# Shaping a nanobody against a DUF309 protein

A lone tryptophan stands out in this binding site, set among helices that also present a phenylalanine, a tyrosine, several glutamates and a patch of aliphatic side chains. The target is a DUF309 domain-containing protein from Nitratiruptoraceae, possibly just one domain of it, and the binder is a nanobody.

Target sequence: MKALQEFIDLIKKEQFYEAHEVLEEIWFPRRKSKDVYILVLKGFINASVALELRRLGRVENAKKVWQNYLKYKVLINECKEPFFERTAKFLDSCYDKYLS

Starting nanobody: EVQLVESGGGLVQPGGSLRLSCAASGFTSDYRPNGWFRQAPGQEREFVAWISRTGRSTYYSDSAKGRFTISRDNAKNTVYLQMNSLKPEDTGVYFCAKGLSIALPSDYLASWGQGTQVTVSS

Modelled complex:
């Protein structure tokens, strides 16, 4: 919960690299889990990395990595986690702003 | 294109130590070396260690944790892997990896040339 809010707040400040680190530290110890919660966190990490790649001028790599987020985003329906839906809606608006 | 050059491998007895280095040639701040993978003959390449761009976060495989230490020198665009208490199962070719995050797909993370051979043998 708190980590997702920090993630969103960092992205609003365009601190995309720092945003990915917040979730990566939570994800890494459980990275081999097939729990949909952990897979969705991986998706969010990939979204913030895509935004960082765009900021660095690597547009094609950014779009490729964003597809990994989209792959995991569909699992949110299985999580019953309201913050995941909010986070995904926020990230989708970031795509429109930075990557479209 | 950034080239990653691994060095520091060798033959060592069990319990010994080695220090691996990985230098990036070429110029880019977004694709500097961040970590290490290894591959033994007949096995898939496996994750060993990763360090974030600033050096704040470090990650280790279960087999490396407690024995290996990753570090970086951003001024030299170089990443180091200090390997202590080496075991025969650490034998393999060690490759640098680059990228922003260990959570990216592995085909995006790894860039390798020849690697550096580490052999731990009695």
């Amino acid at each position: 919960m708190k980590a997702l809010q920090e993630f969103i707040d960092l992205i609003k400040k365009e601190q995309f690299y720092e945003a990915h680190e917040v979730l990566e530290e939570i994800w890494f110890p459980r990275r081999k889990s097939k729990d949909v919660y952990i897979l969705v966190l991986k998706g969010f990490i990939n979204a913030s990395v895509a935004l960082e790649l765009r900021r660095l001028g690597r547009v094609e790599n950014a779009k490729k990595v964003w597809q990994n987020y989209l792959k995991y985003k569909v699992l949110i329906n299985e999580c019953k986690e309201p913050f995941f839906e909010r986070t995904a809606k926020f990230l989708d608006s970031c795509y429109d702003k930075y990557l479209s | 294109e950034v080239q990653l050059v691994e060095s520091g491998g060798g033959l060592v007895q069990p319990g010994g130590s080695l220090r691996l280095s990985c230098a990036a040639s070429g110029f880019t701040s977004d694709y500097r070396p961040n970590g290490w993978f290894r591959q033994a003959p007949g096995q898939e390449r496996e994750f060993v260690a990763w360090i974030s761009r600033t050096g704040r976060s470090t990650y280790y495989s279960d087999s490396a944790k407690g024995r290996f230490t990753i570090s970086r020198d951003n001024a030299k665009n170089t990443v180091y892997l200090q390997m202590n208490s080496l075991k025969p199962e650490d034998t393999g070719v060690y490759f640098c990896a680059k990228g922003l995050s260990i959570a990216l797909p592995s085909d995006y993370l790894a860039s390798w040339g020849q690697g550096t051979q580490v052999t731990v043998s009695s």

Residues are numbered sequentially along each chain, without an antibody numbering scheme. Every structure here is predicted, and every binding outcome is inferred from those structures rather than measured. Each candidate makes one substitution in the current lead, which at first is the starting nanobody.

## 1. S52G

With S52G, in CDR2, predicted affinity is about the same. Ser52 rests against target Tyr17 and hydrogen-bonds to target Glu21, whereas glycine only grazes the tyrosine. The serine's hydrogen bond therefore seems dispensable here. The substitution is not kept.

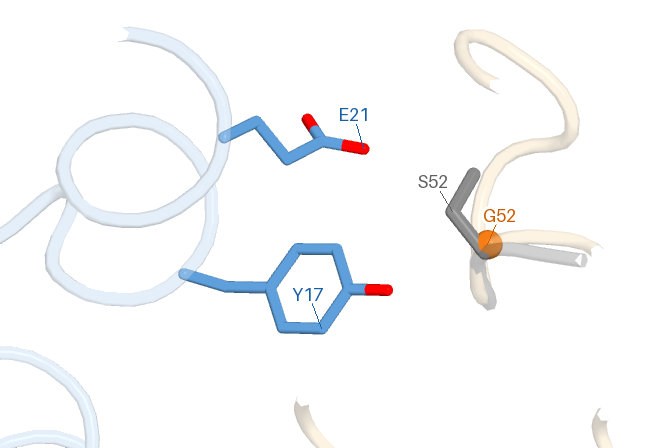
S52G is shown beside target Tyr17 and Glu21, with the old side chain in gray, the new residue in orange and target residues in blue. Only one of the repeated predictions is pictured each time, with dashes for its possible hydrogen bonds; the text counts only contacts that most of the models share.

## 2. Y108F

Y108F, in CDR3, is expected to make little difference. Both rings lie against target Asn61 and Val65, and phenylalanine also reaches Lys64. The tyrosine hydroxyl apparently contributes little, and the current lead stands.

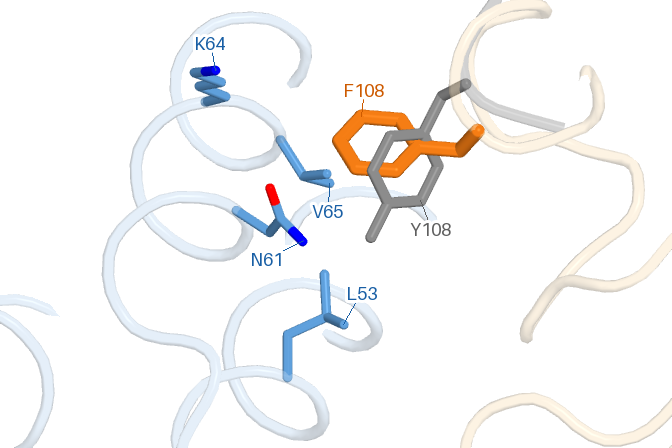
Y108F is shown with target Leu53, Asn61, Lys64 and Val65.

## 3. S101G

The CDR3 candidate S101G is predicted to bind far worse. Ser101 hydrogen-bonds to target Glu24, while glycine makes no lasting contact. The nanobody shifts, and its Arg53 loses a salt bridge to target Glu52. A hydroxyl is a good donor to a carboxylate, and this one may help hold the whole pose, so serine stays.

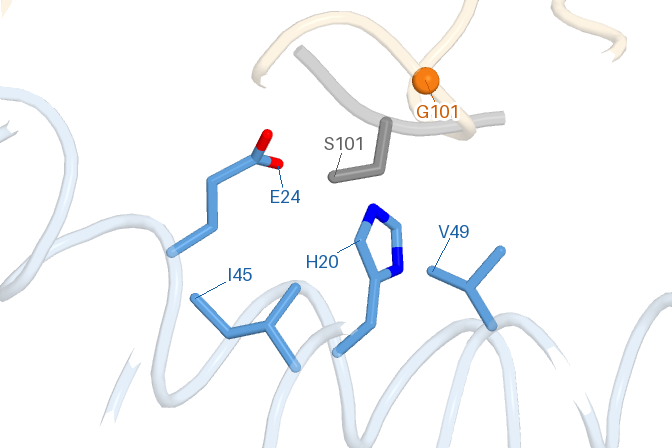
S101G is shown with target His20, Glu24, Ile45 and Val49.

## 4. S101H

With S101H at the same position, the modelled interface deteriorates sharply. Histidine still bonds to target Glu24 and adds packing against His20, Trp27, Ile45 and Val49. However, binder Tyr59 and the backbone of binder Ile102 lose their own hydrogen bonds to Glu24. The ring probably crowds its neighbours, costing more than it adds, and it is not kept.

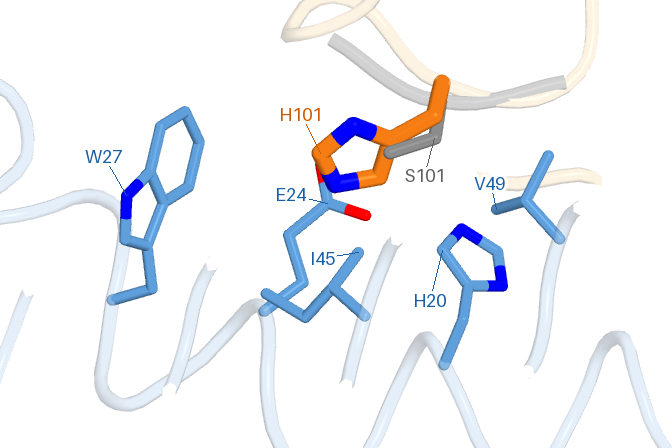
S101H is shown with target His20, Glu24, Trp27, Ile45 and Val49.

## 5. Y31W

Y31W, in CDR1, leaves the nanobody about as likely to bind, by the model. Tyr31 only brushes target Arg58, while the larger tryptophan settles against both Arg58 and Leu53. The added contact brings no evident benefit, so the current lead is unchanged.

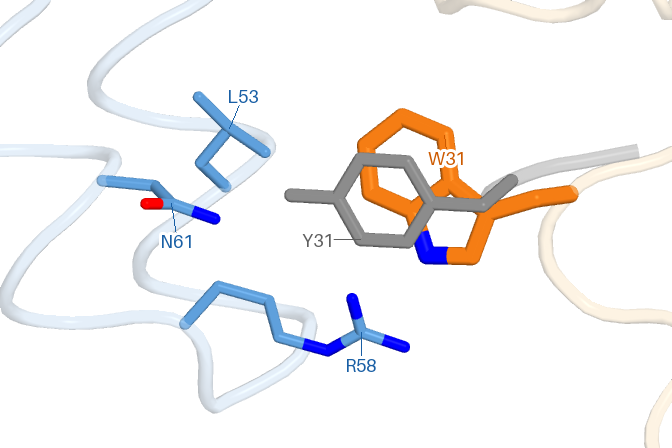
Y31W is shown with target Leu53, Arg58 and Asn61.

## 6. S101Q

Predicted affinity is much lower with S101Q, in CDR3. Although glutamine can donate hydrogen bonds, it fails to replace the serine's bond to target Glu24. The pose moves, and binder Arg53 leaves target Tyr17. Taken with glycine and histidine, this suggests that the position needs a side chain both small and able to donate a hydrogen bond. Ser101 remains.

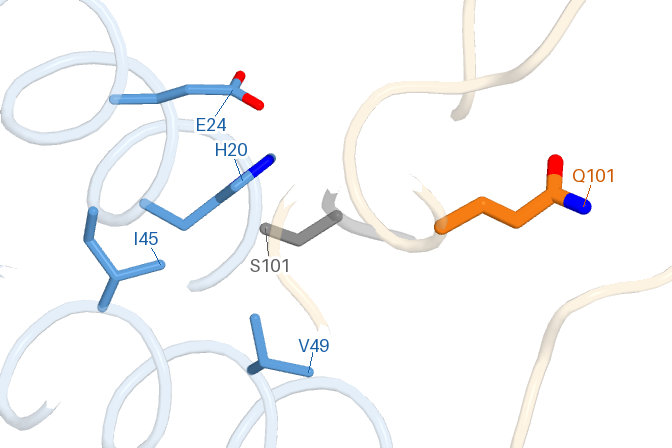
S101Q is shown with target His20, Glu24, Ile45 and Val49.

## 7. A103F

A103F, in CDR3, is expected to hurt. Ala103 nestles against target Trp27 and Ile45, with a backbone hydrogen bond to Asn46. Phenylalanine keeps the packing but loses that bond, perhaps because its bulk holds the loop away from the helix. Alanine is retained.

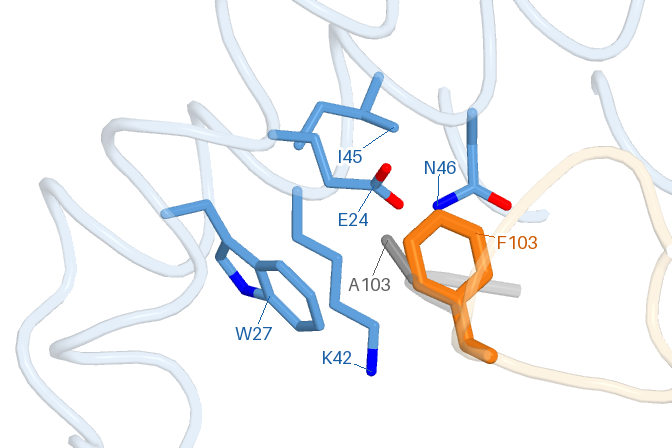
A103F is shown with target Glu24, Trp27, Lys42, Ile45 and Asn46.

## 8. I102L

The CDR3 candidate I102L is predicted to bind better. The backbone hydrogen bond to target Glu24 survives, but the side chain's packing moves from that glutamate to target Trp27 and Phe28. Leucine branches farther from the backbone than isoleucine, which may let it reach these rings, more suitable partners for a hydrocarbon.

The pose also shifts: binder Tyr31 now meets target Tyr17 and Glu52, while binder Phe47 leaves target Phe28 and binder Ser52 loses its bond to target Glu21. This candidate becomes the current lead.

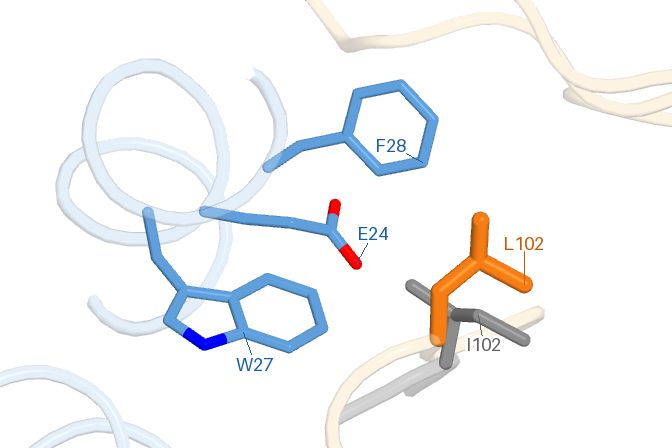
I102L is shown with target Glu24, Trp27 and Phe28.

## 9. Y108W

The modelled interface deteriorates with Y108W, in CDR3. Like tyrosine in this pose, tryptophan lies against target Leu53, Asn61 and Val65 and has a backbone hydrogen bond to Arg58. Binder Leu104, however, loses contact with Val65. Since phenylalanine is tolerated in the earlier pose, extra bulk is a plausible cause. Tyr108 stays.

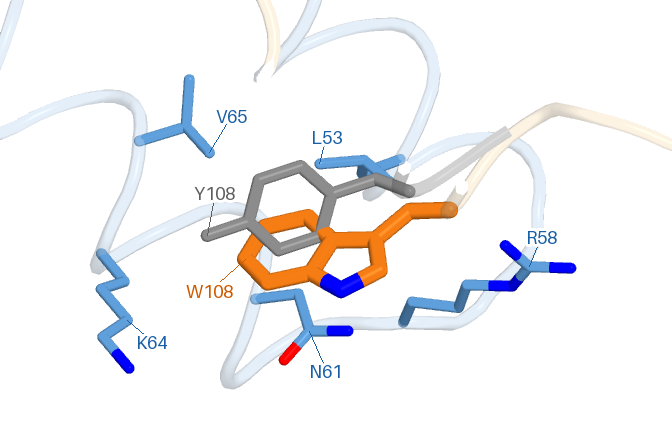
Y108W is shown with target Leu53, Arg58, Asn61, Lys64 and Val65.

## 10. T54A

T54A, in CDR2, makes the nanobody less likely to bind, by the model. Thr54 sits against target Glu25, with both side-chain and backbone hydrogen bonds. Alanine has no hydroxyl and keeps no stable contact, so the loop probably loses a polar foothold. The substitution is dropped.

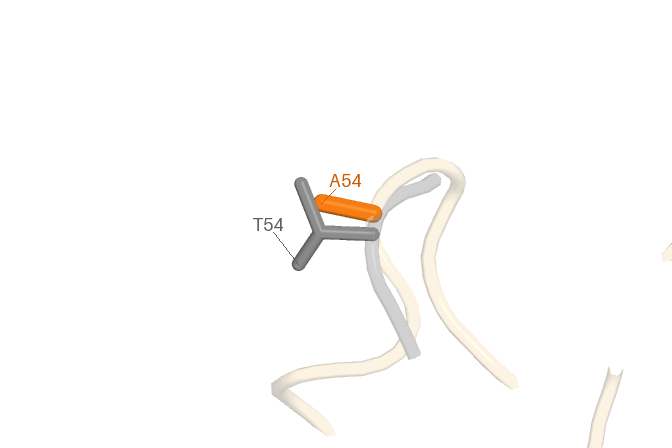
T54A is shown with the old binder laid onto the new pose and no target residue near enough to draw.

## 11. G99V

G99V, in CDR3, is expected to hurt badly. Glycine and valine both merely skim target Tyr17, so direct contacts do not explain the result. The pose changes, and binder Trp50 comes off target Glu24 and Phe28. The loop may need a shape that a branched residue cannot easily adopt. Gly99 is kept.

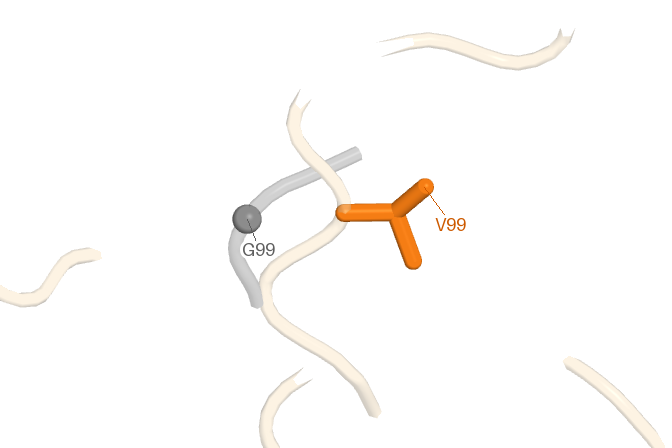
G99V is shown with the old binder overlaid on the new pose and no target residue within drawing range.

## 12. Y59K

Predicted affinity is far lower with Y59K, in CDR2. Tyr59 leans on target Phe28; lysine still touches it, reaches Glu24 and forms a salt bridge with Glu25. Yet the nanobody shifts, and its Trp50 and Ser52 lose contacts along that helix. Complementary charge apparently cannot replace the aromatic ring, and the current lead stands.

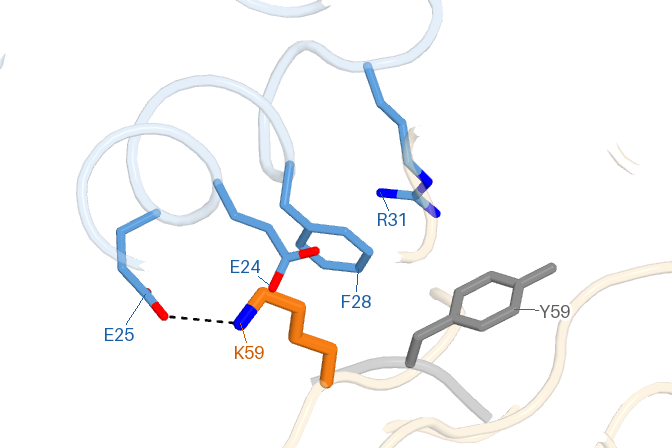
Y59K is shown with target Glu24, Glu25, Phe28 and Arg31.

## 13. L100T

The CDR3 candidate L100T is predicted to bind worse. In this pose Leu100 has a backbone hydrogen bond to target Tyr17, which threonine hardly reaches. Next door, binder Ser101 switches its bond from target His20 to Glu24. Branching close to the backbone may distort the loop, and leucine stays.

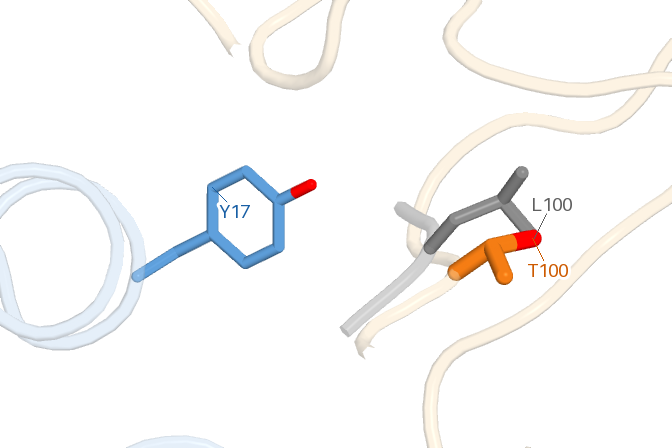
L100T is shown with target Tyr17.

## 14. L109R

With L109R, in CDR3, the modelled interface deteriorates greatly. Leu109 fits against target Tyr17, Val49, Glu52 and Leu53, whereas arginine retains only Leu53 and forms no salt bridge with Glu52. A long, charged side chain seems ill suited to this largely nonpolar patch. It is not carried forward.

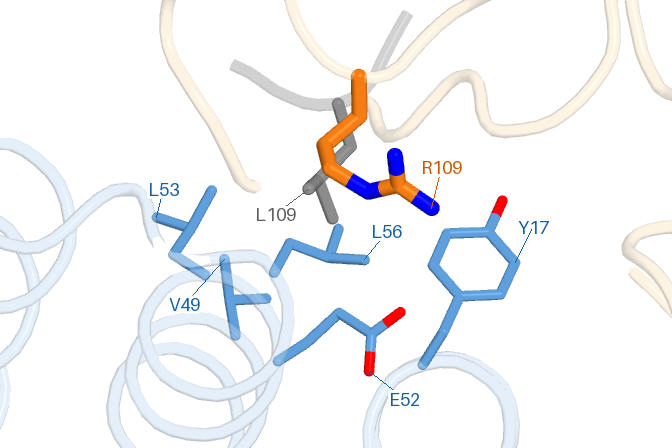
L109R is shown with target Tyr17, Val49, Glu52, Leu53 and Leu56.

## 15. S106G

S106G, in CDR3, leaves predicted affinity essentially unchanged. Neither residue has a persistent contact with the target, which fits the neutral result. The current lead keeps its serine.

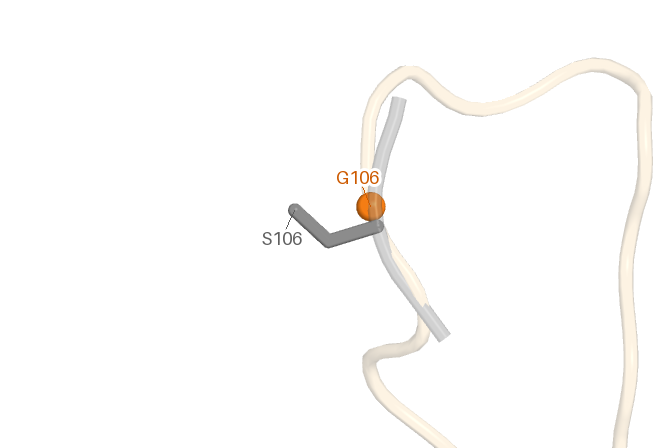
S106G is shown with no target residue close enough to draw.

## 16. Y31D

Y31D, in CDR1, is expected to help. Tyr31 lies against target Tyr17 and hydrogen-bonds to Glu52, while aspartate makes no lasting contact. The nanobody shifts and recovers starting contacts: its framework Phe47 meets target Phe28, and its Ser52 meets target Tyr17 and Glu21.

The gain is probably indirect. Removing the ring may release the alternative pose, whereas the neutral Y31W keeps a ring and is made before that pose appears. This candidate becomes the current lead.

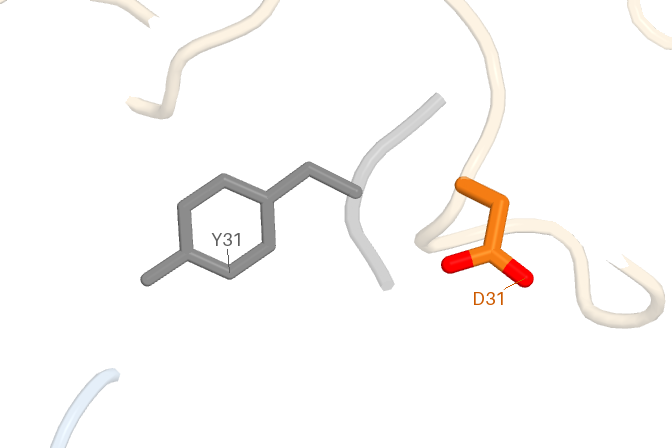
Y31D is shown with the old binder laid onto the new pose and no target residue near enough to appear.

## What this target wants

The best design carries I102L and Y31D. It is predicted to bind far better than the starting nanobody, and its interface is modelled with confidence.

Final nanobody: EVQLVESGGGLVQPGGSLRLSCAASGFTSDDRPNGWFRQAPGQEREFVAWISRTGRSTYYSDSAKGRFTISRDNAKNTVYLQMNSLKPEDTGVYFCAKGLSLALPSDYLASWGQGTQVTVSS

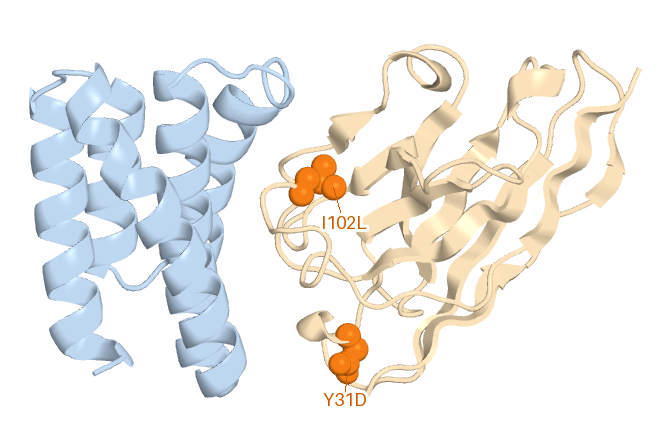
The final complex is shown with the target in pale blue, the binder in pale orange and the substituted Asp31 and Leu102 side chains as orange spheres.

The predictions favor a closely fitted CDR3. In the final pose, binder Leu100 covers target Tyr17, Val49 and Leu53, and binder Leu104 meets target Val49 and Val65. Between them, the binder does best with a small hydroxyl at 101 for target Glu24, leucine at 102 for target Trp27 and Phe28, and a small residue at 103 that preserves the backbone bond to target Asn46.

In CDR2, they favor an aromatic ring at 59 beside target Phe28 and a hydroxyl at 54 facing the target's glutamates. Binder Arg53 and Arg56 add salt bridges to target Glu52 and Glu25 respectively, although no candidate tests them directly.

The predictions argue against extra bulk at binder positions 99, 101, 103 and 108, loss of the hydroxyl at 54 or 101, threonine at 100, and positive charge at 59 or 109. They favor judging each substitution by the whole pose, since a side chain can gain contacts while its neighbours lose theirs.